Scientist: The target is a bacterial four helix bundle protein: MPHAFDKLEVWKRSFNLTLRIYLEFEKYPIYALREQILRSSLSIPSNIAEGAERSSNKDFIRFLHIAKGSSAELRTQLMLVEKLNNHSSKTVTEMIKELNEISSMLHGLIERLKQQL

The starting design is an 82-residue minibinder: SDDEEKKDKEIRKLSEELEELFIKLFEVVFSDKPDKKKYKKIKKKIKKVIKEIEEVGGVDLEEFFDELVDIFTRIWKRRNGQ

Computed backbone of the complex, before any changes:
Amino acid sequence: MPHAFDKLEVWKRSFNLTLRIYLEFEKYPIYALREQILRSSLSIPSNIAEGAERSSNKDFIRFLHIAKGSSAELRTQLMLVEKLNNHSSKTVTEMIKELNEISSMLHGLIERLKQQL
Amino acid sequence: SDDEEKKDKEIRKLSEELEELFIKLFEVVFSDKPDKKKYKKIKKKIKKVIKEIEEVGGVDLEEFFDELVDIFTRIWKRRNGQ
Repeated sequence: MPHAFDKLEVWKRSFNLTLRIYLEFEKYPIYALREQILRSSLSIPSNIAEGAERSSNKDFIRFLHIAKGSSAELRTQLMLVEKLNNHSSKTVTEMIKELNEISSMLHGLIERLKQQL
Repeated sequence: SDDEEKKDKEIRKLSEELEELFIKLFEVVFSDKPDKKKYKKIKKKIKKVIKEIEEVGGVDLEEFFDELVDIFTRIWKRRNGQ
């Protein structure tokens, strides 16, 4: 199974989302929530890259689970932003959609790697 | 305003360039055929583009993205020795 194409694609999309989130939320007024959003978003591409360097599929899976956990945290934080704004913004809704797709890609990669154990 | 729209367009263009550079960094770091000159050039360009975004947007990106650059630097050293 060609790991290079799979890990590059999910990494690329998570990096794009991280950059979009930073630019959207860098001046978000609720400091504690802003910091959590930024940290959770960066954690996704960071852990994919860390795992992709590992030679063992078990280690890679471990890092991918961390990235998937960070994606779940970020989704919750974005949903909280929607609740605090008292309506859904198109930008945040699209970010949540992309995050769901990234989480699905992480799940698929984890399952493929498990088949190789 | 027109000034804010111009800044937003410039930031968007620089952000696309930054994404492309990080994709190239990923590719060169994980390549089976290491190219140290390309690796160093991409890293230098990433830092330059980050500073350009900071100047245009009045934002501080360095701390945020330095962590990611450091991860790729560590991976490069482990795979290629320098």

Where do they meet?

Colleague: The binder's first and third helices and a loop cover a mostly helical site. Target L8, W11, F15, L19, Y22 and L42 form a hydrophobic surface, accompanied by charged residues such as K12, E50 and E53. All structures and outcomes here are computed predictions, not measurements, and real binding may differ.

Scientist: Each step starts from the incumbent, the best design so far. What do L18E and E27F do in the binder's first helix?

Colleague: They rank far worse. Binder L18 originally grazes target F15 and L19, while binder E27 rests against target L8. The variant has no reliable placement. A charge beside hydrophobic residues may be costly, but either swap could be responsible.

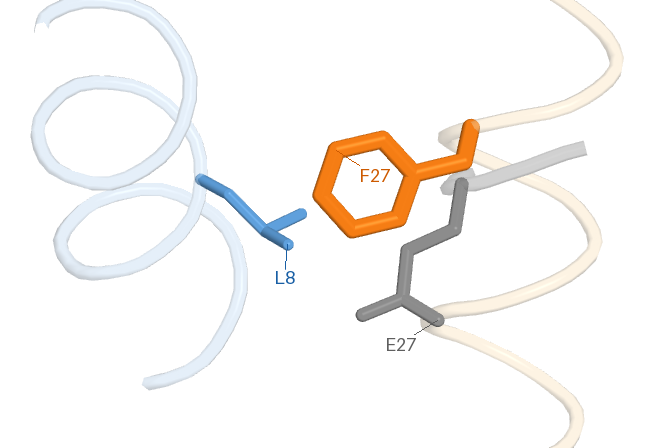
E27F near target L8, with the old side chain gray, the new one orange and target residues blue. These views use one predicted model apiece and draw its polar contacts as dashes; a bond that most other predictions lack is treated as absent in the text.

Scientist: What about F26Q in the first helix with F72L in the third?

Colleague: That is a large predicted loss. Binder F26 lies against target L8 and W11, whereas Q26 meets target F15 and hydrogen-bonds to N16. Binder position 72 keeps target W11 but trades A49 for F15. The whole binder shifts, suggesting that one or both rings help hold it in register.

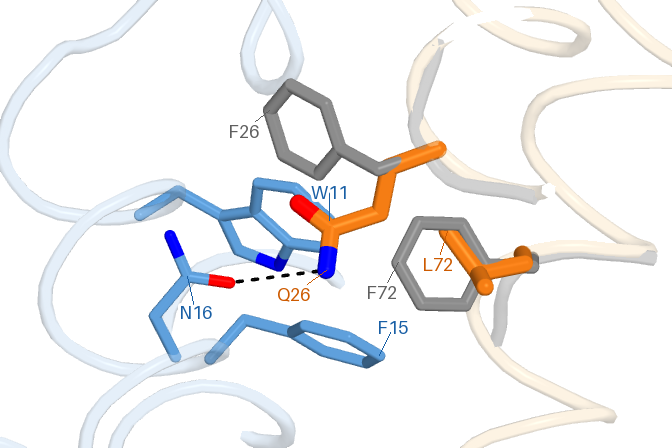
F26Q and F72L with target W11, F15 and N16, the old binder laid onto the new pose.

Scientist: And I75Y, in the third helix?

Colleague: Predicted binding is sharply reduced. The isoleucine fits against target A49 and E53, and with tyrosine no dependable arrangement emerges. The ring may be too bulky for that spot.

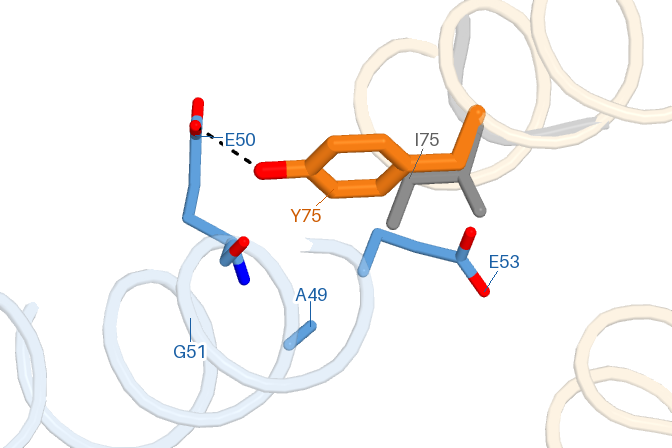
I75Y beside target A49, E50 and E53.

Scientist: How about L18Y with V59I, a swap in the loop?

Colleague: The pair is expected to hurt a lot. Binder Y18 only brushes target F15, and I59 loses the valine's contact with target E26. The backbone hydrogen bond from binder D60 to target Y22 also goes. The loop may be unseated, though the two swaps' effects cannot be separated.

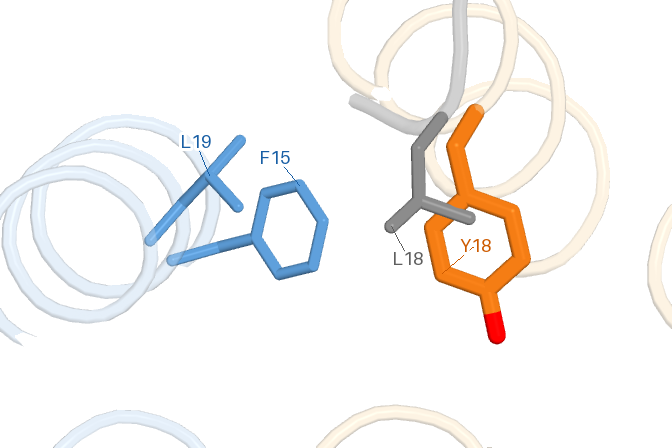
L18Y beside target F15 and L19.

Scientist: What happens with F26M plus F64H in the third helix?

Colleague: This step ranks far worse. Binder F26 normally covers target L8 and W11, and binder F64 touches target T18, Y22, L38 and L42. With both changed, the binder's position is too uncertain to say which matters.

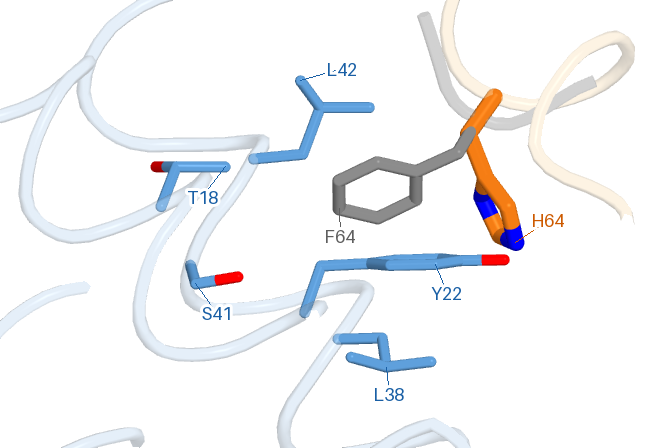
F64H among target T18, Y22, L38 and L42, the variant laid onto the earlier pose.

Scientist: Further along that helix, what does I71L do?

Colleague: Predicted binding is essentially unchanged, so the incumbent stays. Leucine keeps the contact with target S46 and drops the one with E50. A similarly sized hydrophobic residue apparently serves about as well.

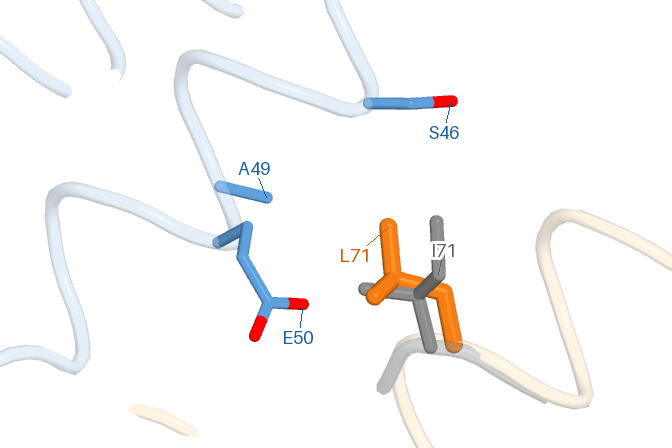
I71L beside target S46, A49 and E50.

Scientist: And F26G alone?

Colleague: It brings a large predicted loss. Glycine has no side chain to lay against target L8 and W11, and makes no lasting contact. It may also loosen the binder's helix.

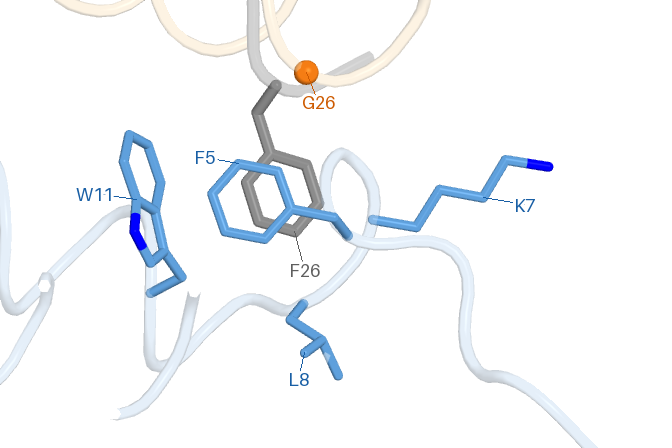
F26G near target K7, L8 and W11.

Scientist: What of F22Q in the first helix with L61K in the loop?

Colleague: Together they are predicted to be very harmful. Binder F22 sits against target W11 and F15, and binder L61 against target Y22. The variant finds no convincing fit, plausibly because polar side chains cover those rings poorly, but neither swap is isolated.

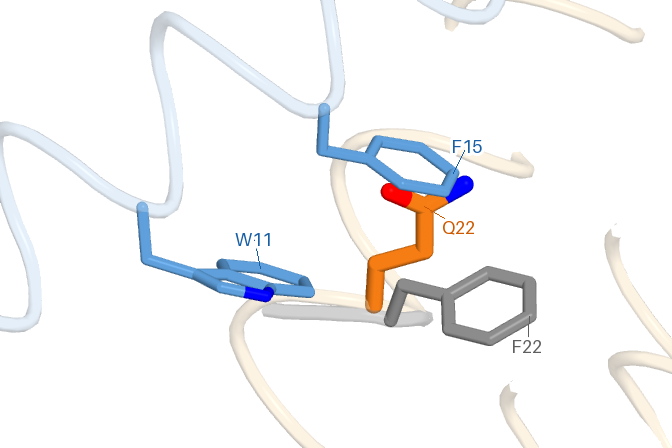
F22Q with target W11 and F15, the variant laid onto the earlier pose.

Scientist: How does I23R fare in the first helix?

Colleague: It ranks worse. Isoleucine leans on target K12, while arginine contacts target L8 instead, perhaps avoiding the lysine's positive charge. Contacts rearrange elsewhere too, and binder D60 loses its backbone hydrogen bond to target Y22.

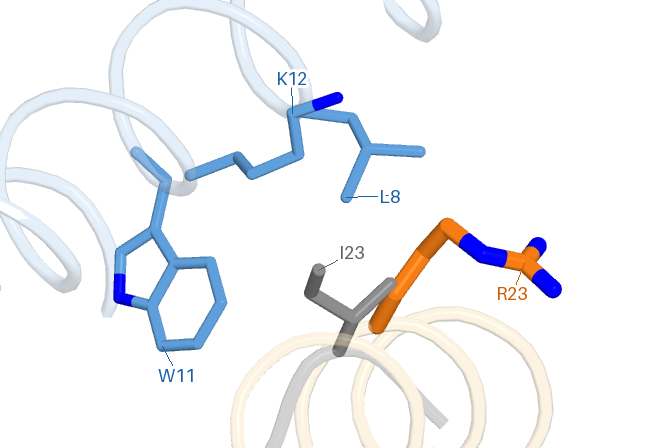
I23R near target L8, W11 and K12.

Scientist: What about I75F?

Colleague: It is expected to hurt badly. The isoleucine's fit against target A49 and E53 gives way to an unresolved interface. Since phenylalanine behaves like tyrosine here, the ring is a likelier problem than the hydroxyl.

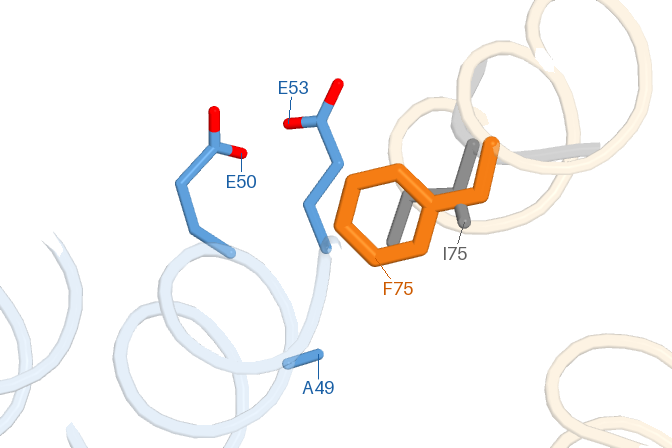
I75F beside target A49, E50 and E53.

Scientist: And F72V?

Colleague: Predicted binding is greatly reduced. Binder F72 spans target W11 and A49, and with valine the binder cannot be placed reliably. The short, branched side chain probably cannot fill that space, and it also favors helices less.

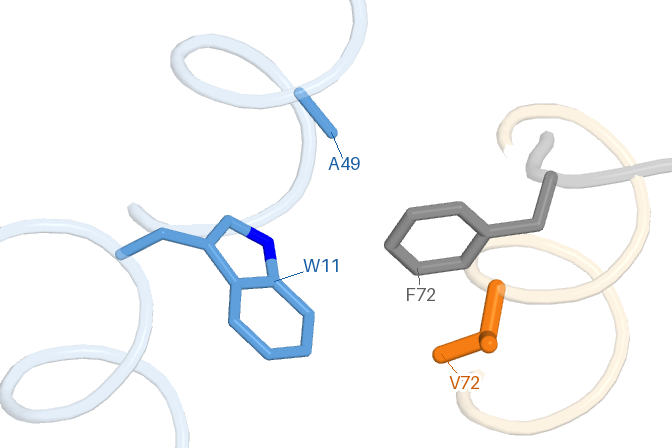
F72V with target W11 and A49.

Scientist: What does I75K do?

Colleague: That swap ranks worse. Lysine touches target E50 and E53 and hydrogen-bonds to the E50 backbone, but its charge lands near target R54. Binder I71 and R78 also lose their packing against target E50 and E53, respectively. Repulsion and lost packing may outweigh the new bond.

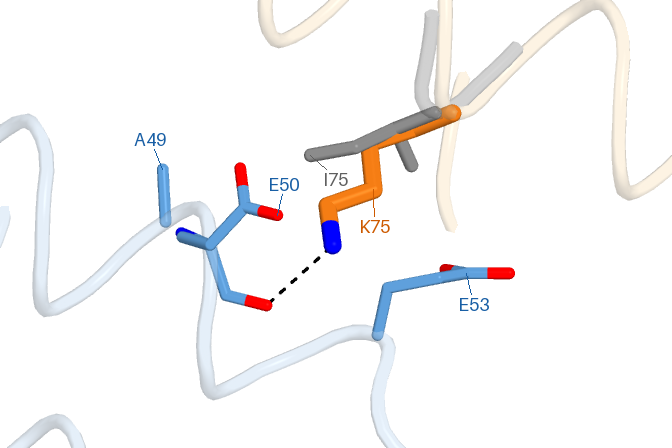
I75K beside target A49, E50 and E53.

Scientist: How about F26L?

Colleague: The predicted loss is large. Leucine is hydrophobic, yet putting it in place of the ring against target L8 and W11 leaves no trustworthy pose. Hydrophobicity alone seems insufficient here.

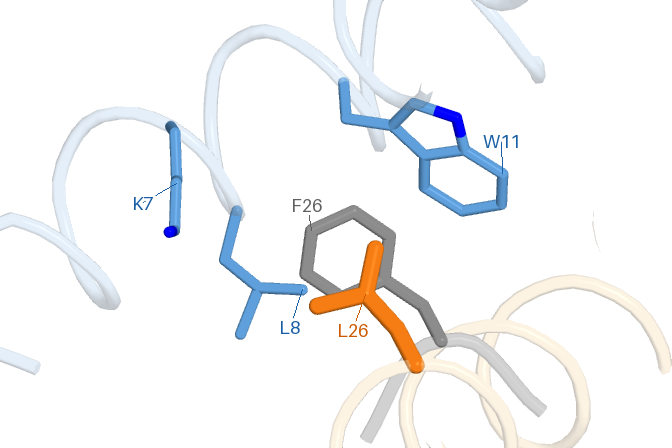
F26L near target K7, L8 and W11.

Scientist: And F64D?

Colleague: It ranks far better and becomes the incumbent. Aspartate gives up the phenylalanine's contacts with target T18 and L38 but still touches Y22 and L42. It adds a hydrogen bond to target Y22 and a salt bridge with target R39. Binder F65 now reaches target Y22 as well, although the bond from binder D60 goes. This patch looks hydrophobic, but the tyrosine hydroxyl and the arginine offer partners for a carboxylate, which probably explains the gain.

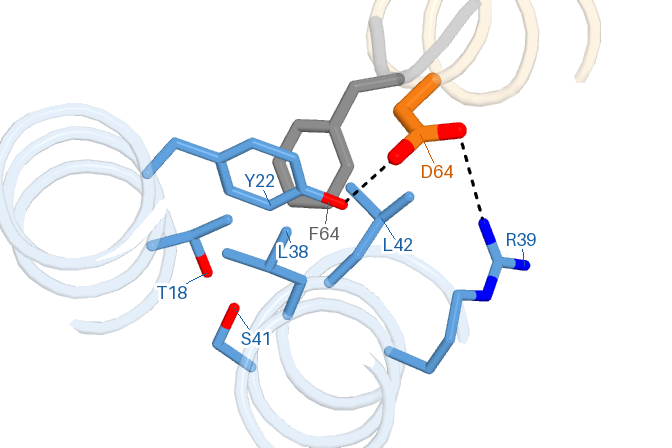
F64D among target T18, Y22, L38, R39 and L42.

Scientist: With D64 carried forward, what do I71M and R78L do in the third helix?

Colleague: They are predicted to be very harmful. In the incumbent, binder I71 touches target S46 and E50, and binder R78 forms a salt bridge with target E53. The variant's placement is uncertain. Leucine cannot form that bridge, but the methionine could also contribute.

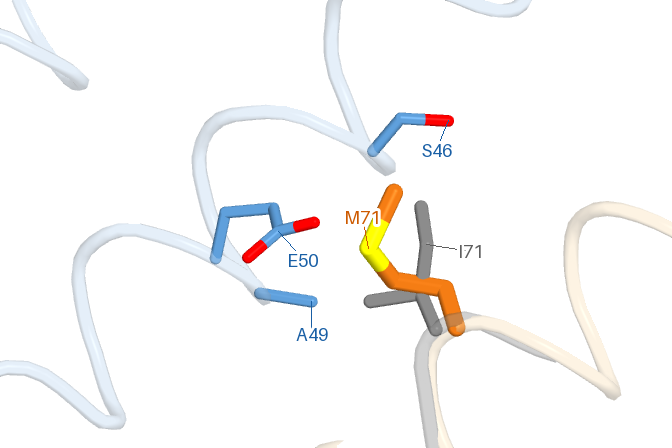
I71M with target S46, A49 and E50, the variant laid onto the earlier pose.

Scientist: What about D64W?

Colleague: Predicted binding is much reduced. Tryptophan lies against target Y22 and L38 without the aspartate's hydrogen bond or salt bridge. Binder E67 also loses its bridge to target R39. This supports the idea that polar pairing matters more than bulk here.

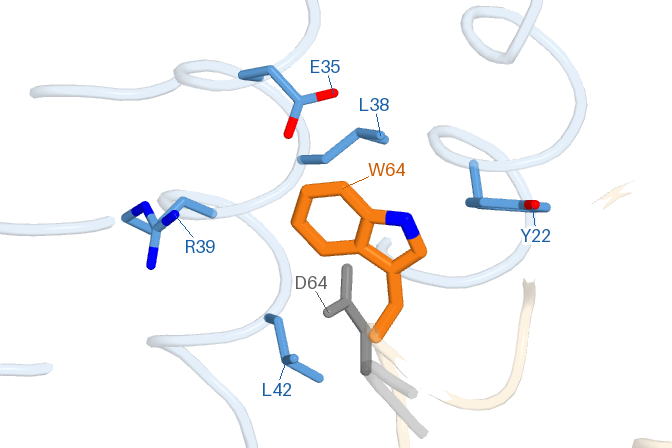
D64W among target Y22, L38, R39 and L42.

Scientist: And E19Q with I23V, both in the first helix?

Colleague: That is a predicted gain, and both swaps join D64 in the incumbent. Binder Q19 stays against target F15 and N16, though without the glutamate's hydrogen bond to N16. Binder V23 touches target K12 as isoleucine does. These contacts don't explain the gain, and neither swap can take the credit alone.

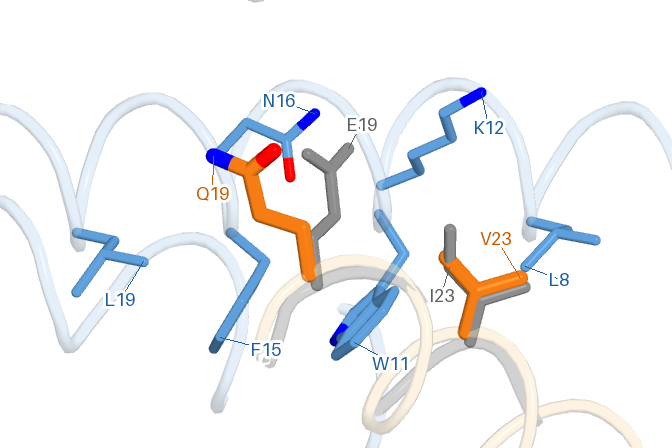
E19Q and I23V near target K12, F15 and N16.

Scientist: How does F26W fare?

Colleague: It is predicted to be harmless, ranking about the same, so the incumbent keeps F26. Tryptophan retains target K7, L8 and W11 and also reaches A49 and A52, while binder E27 loses target L8. A larger aromatic seems to fit, but extra contacts bring no clear benefit.

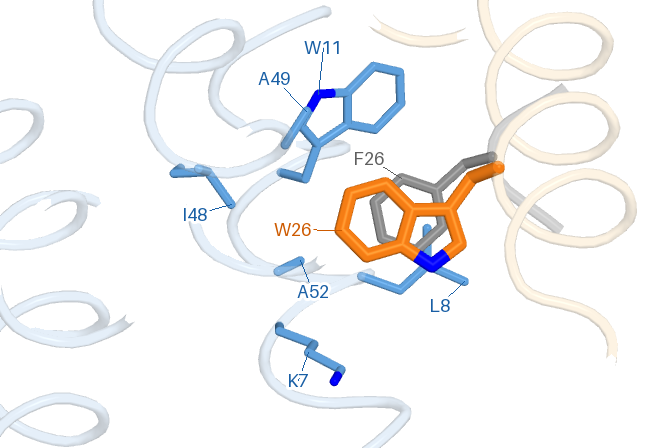
F26W among target K7, L8, W11, A49 and A52.

Scientist: And F22H?

Colleague: It ranks far worse. Binder F22 nestles against target W11 and F15, and histidine leaves the binder without a well-defined position. A smaller, more polar ring probably suits that aromatic surface poorly.

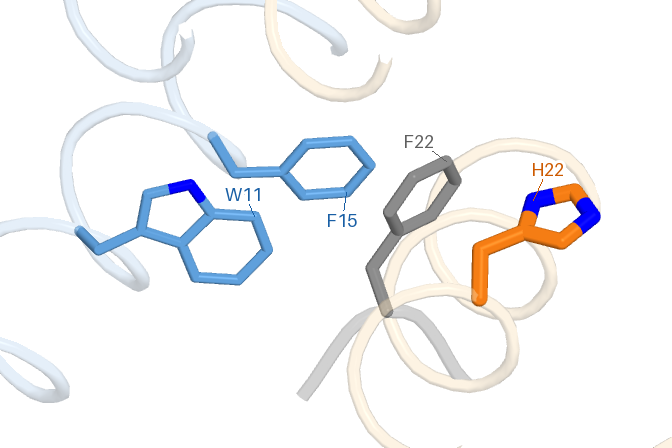
F22H with target W11 and F15, the variant laid onto the earlier pose.

Scientist: Which design is best overall?

Colleague: The one carrying E19Q, I23V and F64D, which ranks far better than the start and has a confidently predicted interface: SDDEEKKDKEIRKLSEELQELFVKLFEVVFSDKPDKKKYKKIKKKIKKVIKEIEEVGGVDLEEDFDELVDIFTRIWKRRNGQ

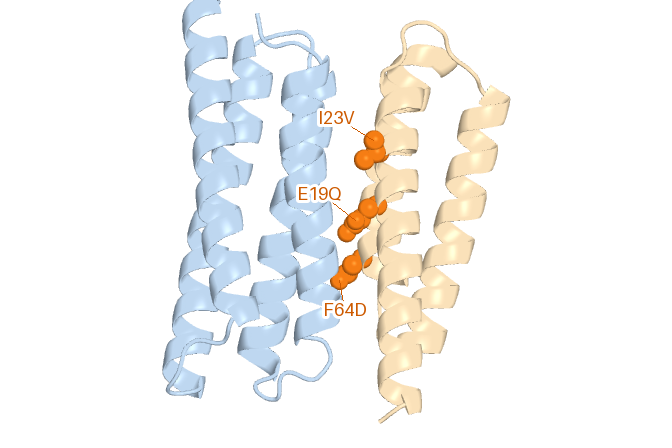
The final complex, with the target pale blue, the binder pale orange and side chains that differ from the start as orange spheres.

Scientist: So what does this target want from a binder?

Colleague: The predictions favor large hydrophobic rings at binder positions 22, 26 and 72, gathered around target W11. Phenylalanine suits all three, and tryptophan is tolerated at 26. At binder position 64 they favor aspartate, hydrogen-bonded to target Y22, over phenylalanine or tryptophan. Negative charge seems welcome near target R39, whose salt bridge partner in the final design is binder E67.

Elsewhere on the binder, they favor modest aliphatic residues: isoleucine or leucine at 71, isoleucine at 75, and valine at 23 together with glutamine at 19. They argue against smaller or more polar residues in the aromatic cluster, rings at 75, and positive charge at 23 or 75, near target K12 and R54.